The target is a YwqJ-like deaminase from Actinomycetes, possibly a single domain of the full protein. Its binding site spans several strands and their adjoining loops, and the binder is a nanobody.

Target sequence: MAAPRMLPLTAGALLVNGTVHTHTSVRGDLAPNLHPVIRRFLDELPSGQRERFAGWCAEVVLLSDRLYEAEADGGSISPTQARSLLWGANVWVTRIREEGDPRDEEQQPPCRSCAALLDWLGVEGLA

Starting nanobody: QLQLQESGPGLVKPSETLSLTCTVSGGSITERYVAWGWIRQPPGKGLEWIGHITSGRNTHYNPSLENRVTISVDTSKNQFSLKLSSVTAADTAVYYCARVNFLLRNGLHRGQGTLVTVSS

A model of the two together, with the target as the first chain:
Amino acid sequence: MAAPRMLPLTAGALLVNGTVHTHTSVRGDLAPNLHPVIRRFLDELPSGQRERFAGWCAEVVLLSDRLYEAEADGGSISPTQARSLLWGANVWVTRIREEGDPRDEEQQPPCRSCAALLDWLGVEGLA
Amino acid sequence: QLQLQESGPGLVKPSETLSLTCTVSGGSITERYVAWGWIRQPPGKGLEWIGHITSGRNTHYNPSLENRVTISVDTSKNQFSLKLSSVTAADTAVYYCARVNFLLRNGLHRGQGTLVTVSS
Repeated sequence: MAAPRMLPLTAGALLVNGTVHTHTSVRGDLAPNLHPVIRRFLDELPSGQRERFAGWCAEVVLLSDRLYEAEADGGSISPTQARSLLWGANVWVTRIREEGDPRDEEQQPPCRSCAALLDWLGVEGLA
Repeated sequence: QLQLQESGPGLVKPSETLSLTCTVSGGSITERYVAWGWIRQPPGKGLEWIGHITSGRNTHYNPSLENRVTISVDTSKNQFSLKLSSVTAADTAVYYCARVNFLLRNGLHRGQGTLVTVSS
């Protein structure tokens, strides 16, 4: 597996259902345990939209965590329920670099896979 | 101990500018990897992110507020502020200032909030 160093180190925030959630992109060899709805969506993307490291992105982890939390009292979340839960949420992602790096704290646009996922779930970026 | 305190008028007339200040103590508003922002909660609704500024230089605003928002920083007073222009009754809400630490899971810290009512 390619090391997470191939992805920009980022941090993200997700505003959904009146709550703000934060998370960094994942570093290390261990891939995140993504919620099945998210994992299946990414796995089923056409090859032109499939990025190797989409599952390590801050926004993907944030979305996956929301779905797992929705299952905390039992049950499972269908794709339709995931869209209902997340529709209209806002997300933004910022780059994290060394002090003095001109790219530090720039807004990070989503990769193709993450952009497709956000669009499918109705999650919008902040300007 | 980090503390955030909102201040400003609780009543604003329609078409005027809502203006709030957040005073930060126990931390610096120039801290890296932190967003300083404003959130509001209209009556009977969830929280809405208004906007934020990072490192005192990069601003990001909720597009739904149609560029009516300005967030600014006064580093000498360790304060940041919100101006929301051309207010209507829809802008009535509890307003919170907030610090979001990007490096922490659940890195949100917010003030206790201040109710602003838009009414003639």

Every structure and binding outcome here was computed, and nothing was measured. Numbering runs sequentially along each chain, and all mutations are in the nanobody.

At the start, CDR1 met the target loop around Arg97 and Asp104, CDR2 reached target Trp92 and Glu105, and CDR3 lay beside target Thr22.

## Step 1: Position 104

Mutating leucine 104 to glutamate left predicted binding about the same. Both residues made a backbone hydrogen bond to target Thr22, an interaction that needs no particular side chain. The starting design was retained.

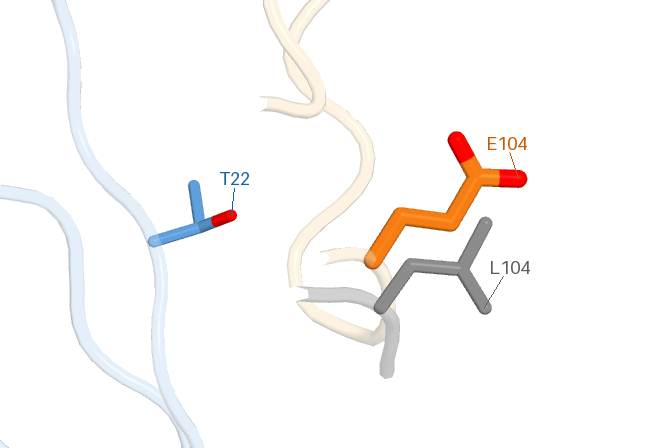
Leucine 104 to glutamate beside target Thr22, with the old side chain gray, the new orange and the target blue. In every panel, a dashed line is a polar contact in that particular model; the text counts only contacts that most of the models share.

## Step 2: Position 102

Phenylalanine 102 to glutamine made little difference to predicted binding and was not kept. Packing against target Ala11, Trp92 and Thr94 gave way to hydrogen bonds with Thr94 and the Ala11 backbone, perhaps an even trade.

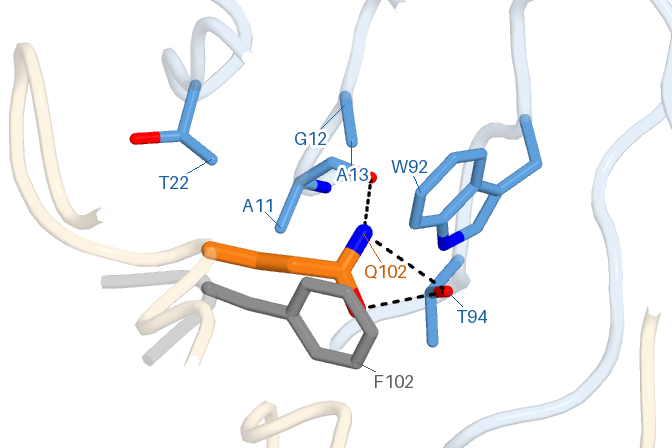
Phenylalanine 102 to glutamine near target Ala11, Trp92 and Thr94.

## Step 3: Positions 58 and 59

With asparagine 58 to methionine and threonine 59 to histidine, predicted binding held steady. Methionine rested against target Glu106, while position 59 still only grazed target Ala127. Binder Arg32 lost its salt bridge to target Glu99. Neither mutation was kept.

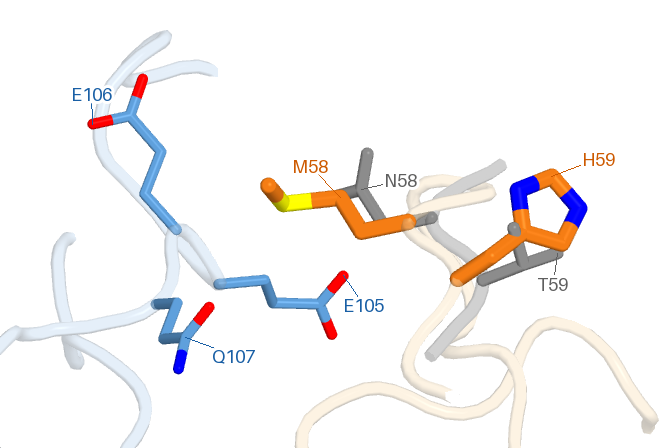
Asparagine 58 to methionine and threonine 59 to histidine near target Glu105, Glu106 and Gln107.

## Step 4: Position 54

Threonine 54 to proline was predicted to bind about as tightly and was set aside. Threonine had only brushed target Glu105, so proline's lack of a lasting contact probably cost little.

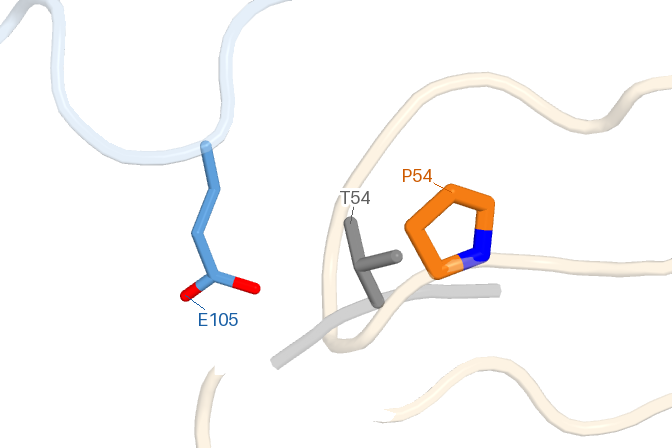
Threonine 54 to proline beside target Glu105.

## Step 5: Positions 55 and 103

Predicted binding was weaker after serine 55 to histidine and leucine 103 to serine, and both were dropped. Ser55 had hydrogen-bonded to target Glu105, and Leu103 had skimmed target Thr24 and Ile96. The variant could not be placed reliably on the target, leaving the cause unknown.

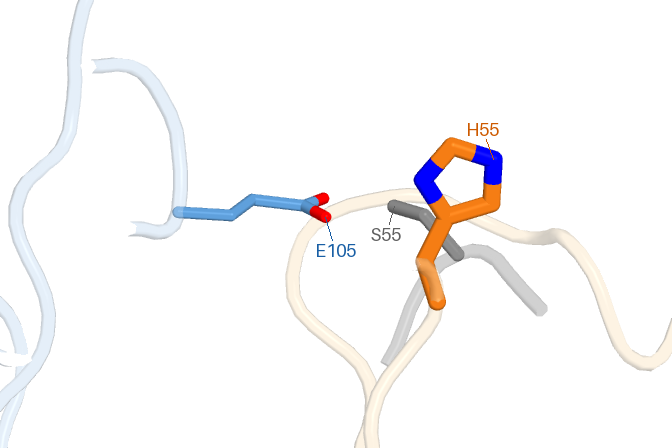
Serine 55 to histidine beside target Glu105.

## Step 6: Positions 101 and 108

Asparagine 101 to aspartate and leucine 108 to aspartate left predicted binding essentially unchanged. Position 101 still grazed target Thr22, while 108 lost its faint contact with target Val20. Such peripheral positions may accommodate charge easily. The pair was not kept.

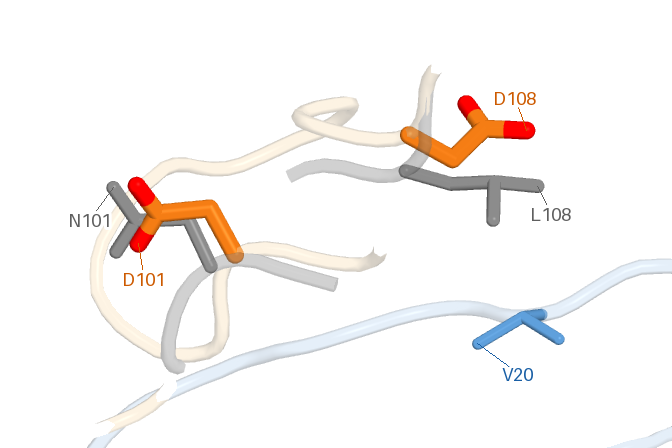
Asparagine 101 to aspartate and leucine 108 to aspartate, with target Val20.

## Step 7: Positions 54 and 55

Threonine 54 to arginine and serine 55 to arginine gave similar predicted binding, so the starting design stayed. Both arginines formed salt bridges with target Glu105, replacing a light touch and a hydrogen bond. The cost of ordering and desolvating long, charged side chains may have offset that attraction.

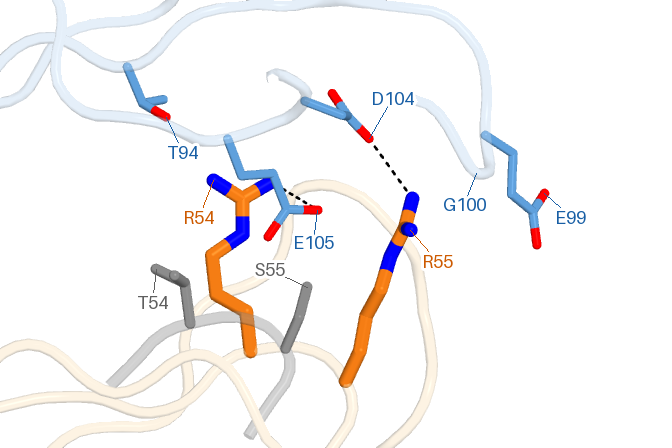
Threonine 54 and serine 55 to arginine near target Asp104 and Glu105.

## Step 8: Position 102

Phenylalanine 102 to tyrosine hardly moved predicted binding and was not adopted. With its added hydroxyl, the ring still lay against target Ala11 and Thr94, though no longer against Trp92.

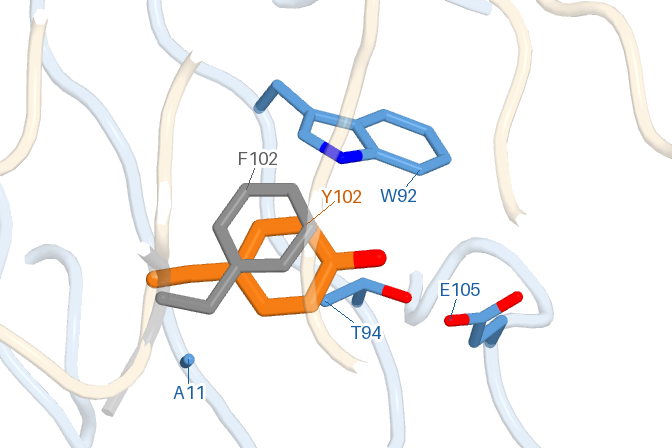
Phenylalanine 102 to tyrosine near target Ala11, Trp92 and Thr94.

## Step 9: Positions 100 and 105

With valine 100 to threonine and arginine 105 to lysine, the nanobody was predicted to bind more tightly and became the best design so far. Lysine preserved arginine's packing against target His23 and salt bridge to Asp65, while threonine lightly touched target Val20 and Thr22. Contacts elsewhere were both gained and lost, offering no clear explanation.

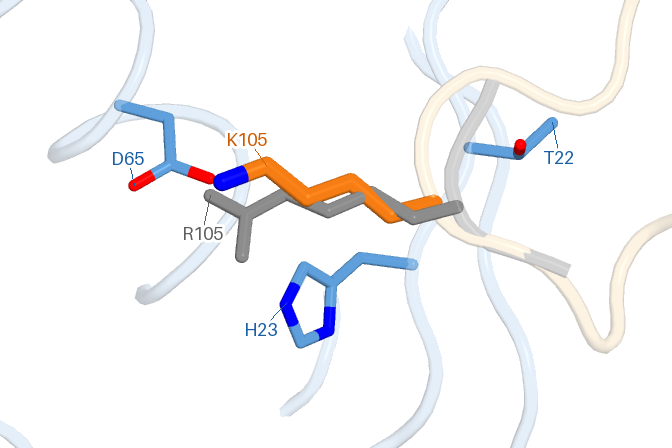
Arginine 105 to lysine near target Thr22, His23 and Asp65.

## Step 10: Positions 33 and 54

Tyrosine 33 to lysine with threonine 54 to valine weakened predicted binding, and the pair was dropped. Lysine formed a salt bridge with target Asp104 but lacked tyrosine's hydrogen bond to the target Arg97 backbone, which binder Arg32 also released. Valine lost threonine's packing against target Trp92. Either mutation could have been responsible.

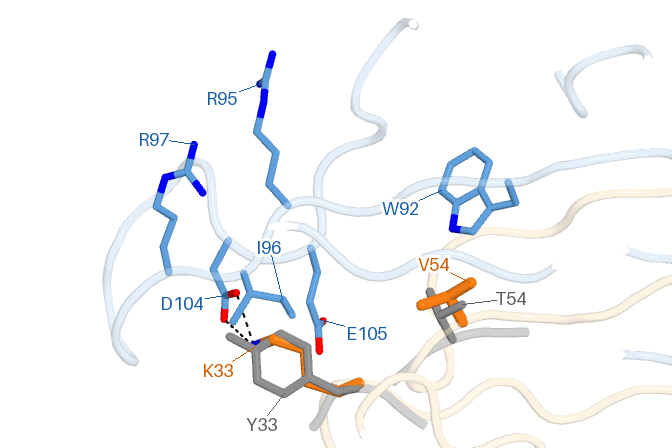
Tyrosine 33 to lysine and threonine 54 to valine near target Trp92, Arg97 and Asp104.

## Step 11: Positions 33 and 106

The variant carrying tyrosine 33 to phenylalanine and asparagine 106 to glutamine was predicted to bind more weakly and was discarded. Phenylalanine lacks the hydroxyl that presumably bonded to target Arg97 and Asp104. However, no dependable complex emerged, and position 106 could equally have mattered.

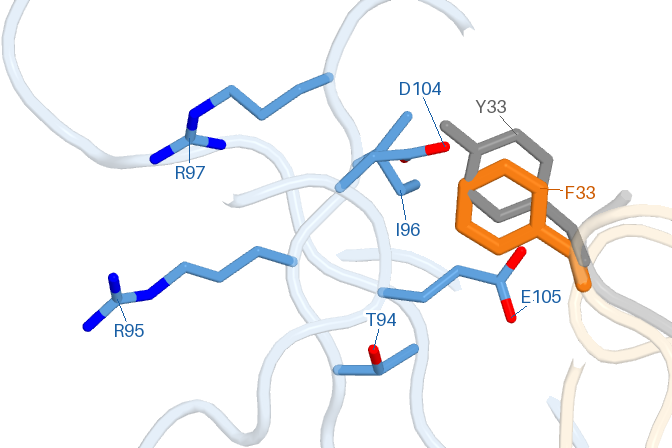
Tyrosine 33 to phenylalanine near target Ile96, Arg97 and Asp104.

## Step 12: Position 106

Asparagine 106 to leucine alone made predicted binding far weaker and was rejected. Asparagine had only grazed target Thr22 in the best design so far, and the variant's placement was uncertain, so contacts did not explain the drop. Asparagine may support the shape of CDR3.

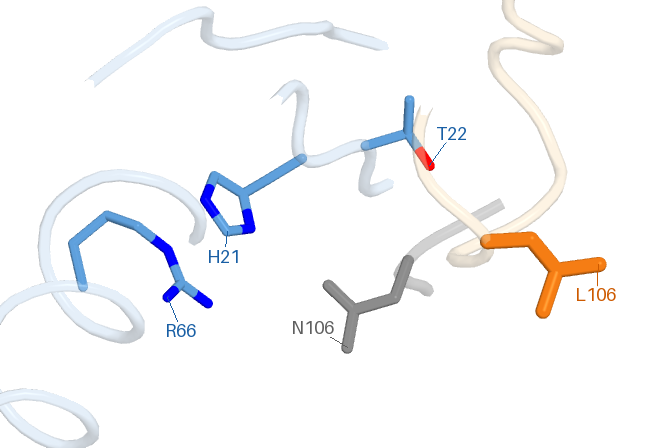
Asparagine 106 to leucine near target His21, Thr22 and Arg66.

## Step 13: Position 102

Predicted binding was stronger with phenylalanine 102 to methionine, which was carried forward. The ring had been lying against target Ala13, Thr22 and Trp92, whereas methionine met Ala11, Gly12, Trp92 and Thr94. As glutamine and tyrosine had brought no gain earlier, this surface may favor a side chain that is both flexible and nonpolar.

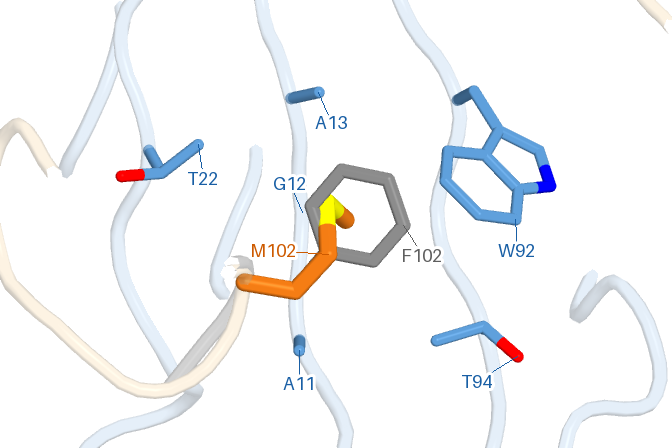
Phenylalanine 102 to methionine near target Ala11, Gly12, Trp92 and Thr94.

## Step 14: Positions 54 and 104

Threonine 54 to leucine and leucine 104 to glutamate strengthened predicted binding, and both were kept. Position 54 still packed against target Trp92, and 104 retained its backbone hydrogen bond to target Thr22, so the contacts revealed no cause. Glutamate's neutrality in step 1 hints that the more hydrophobic Leu54 helped, although the background had since changed.

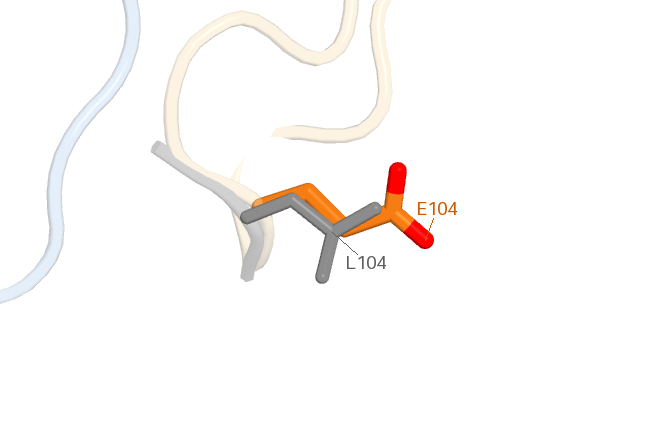
Leucine 104 to glutamate, with no target residue near enough to draw.

## Step 15: Positions 55 and 100

After serine 55 to glycine and threonine 100 to valine, the nanobody was predicted to bind more tightly, becoming the best design so far. Glycine gave up serine's hydrogen bond to target Glu105, but binder Leu54 gained packing against target Thr94 and Glu105, and binder Tyr33 gained a backbone hydrogen bond to that glutamate. Glycine may have let CDR2 settle closer, though its effect was not isolated. The restored valine packed against target Val20, as threonine had, while binder Lys105 lost its contacts with target His23 and Asp65.

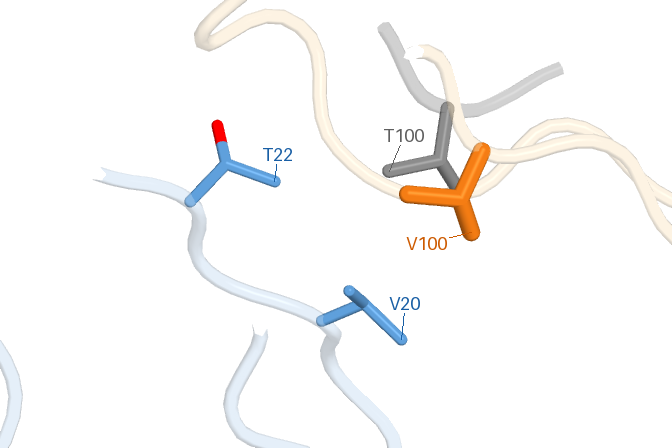
Threonine 100 to valine near target Val20 and Thr22.

## Step 16: Positions 55 and 58

Glycine 55 to asparagine and asparagine 58 to arginine made predicted binding much weaker, and neither was kept. Asn55 leaned on target Glu105, but Arg58 lost the hydrogen bond to that residue's backbone and only brushed target Glu106 and Gln107. Binder Leu54 also left target Thr94. Together, the larger side chains may have disturbed the fit of CDR2.

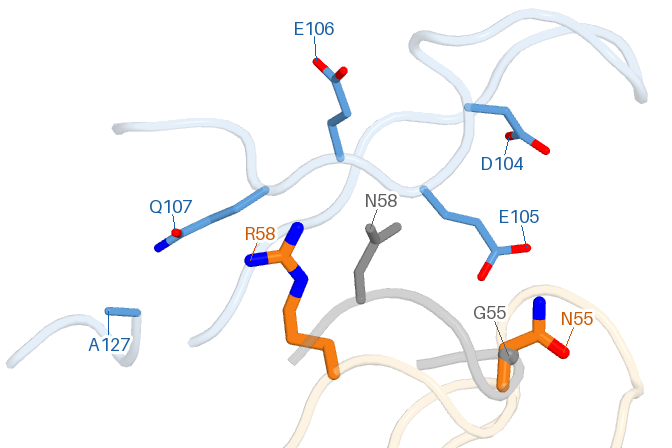
Glycine 55 to asparagine and asparagine 58 to arginine near target Glu105, Glu106 and Gln107.

## Step 17: Positions 54 and 102

Leucine 54 to phenylalanine with methionine 102 to phenylalanine gave weaker predicted binding and was not adopted. Phe54 added packing against target Trp92, while Phe102 lost target Thr94. Binder Arg57 and Asn58 lost their bonds to target Glu105, and binder Tyr61 its backbone pairing with target Ala127. Two rigid rings may have crowded the interface.

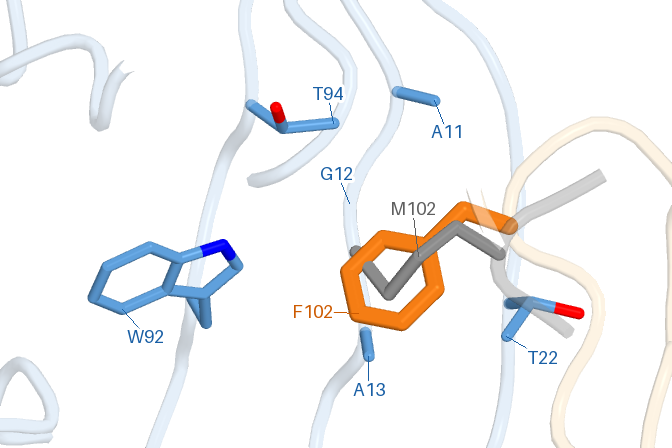
Methionine 102 to phenylalanine near target Ala11, Trp92 and Thr94.

## What the target wants

The best design overall came from step 15 and was predicted to bind far more tightly than the start. It differed by Leu54, Gly55, Met102, Glu104 and Lys105.

Final nanobody: QLQLQESGPGLVKPSETLSLTCTVSGGSITERYVAWGWIRQPPGKGLEWIGHILGGRNTHYNPSLENRVTISVDTSKNQFSLKLSSVTAADTAVYYCARVNMLEKNGLHRGQGTLVTVSS

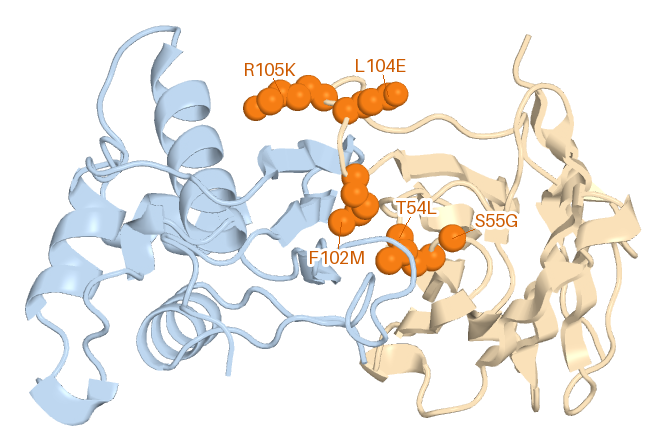
The final complex, with the target pale blue, the binder pale orange and side chains differing from the start as orange spheres.

The predictions favor nonpolar cover for the target's strands. Flexible methionine at binder position 102, against target Trp92 and Thr94, was the only gain isolated by a single mutation. Binder Trp49, His52 and Leu54 completed that patch, while binder Val100 and Leu108 covered target Val20.

Along the target's acidic loop, they favor well-placed hydrogen bonds, notably from binder Tyr33 and Asn58, alongside salt bridges from Arg32 and Arg57 and a compact glycine at 55. In CDR3 they favor keeping Asn106, whereas position 104 bonded through its backbone and accepted leucine or glutamate.

The clearest thing to avoid is leucine at 106. Paired mutations also argue against replacing Tyr33, enlarging 55 and 58 together, or placing phenylalanine at both 54 and 102. None of the variants that added positive charge near the acidic loop had stronger predicted binding.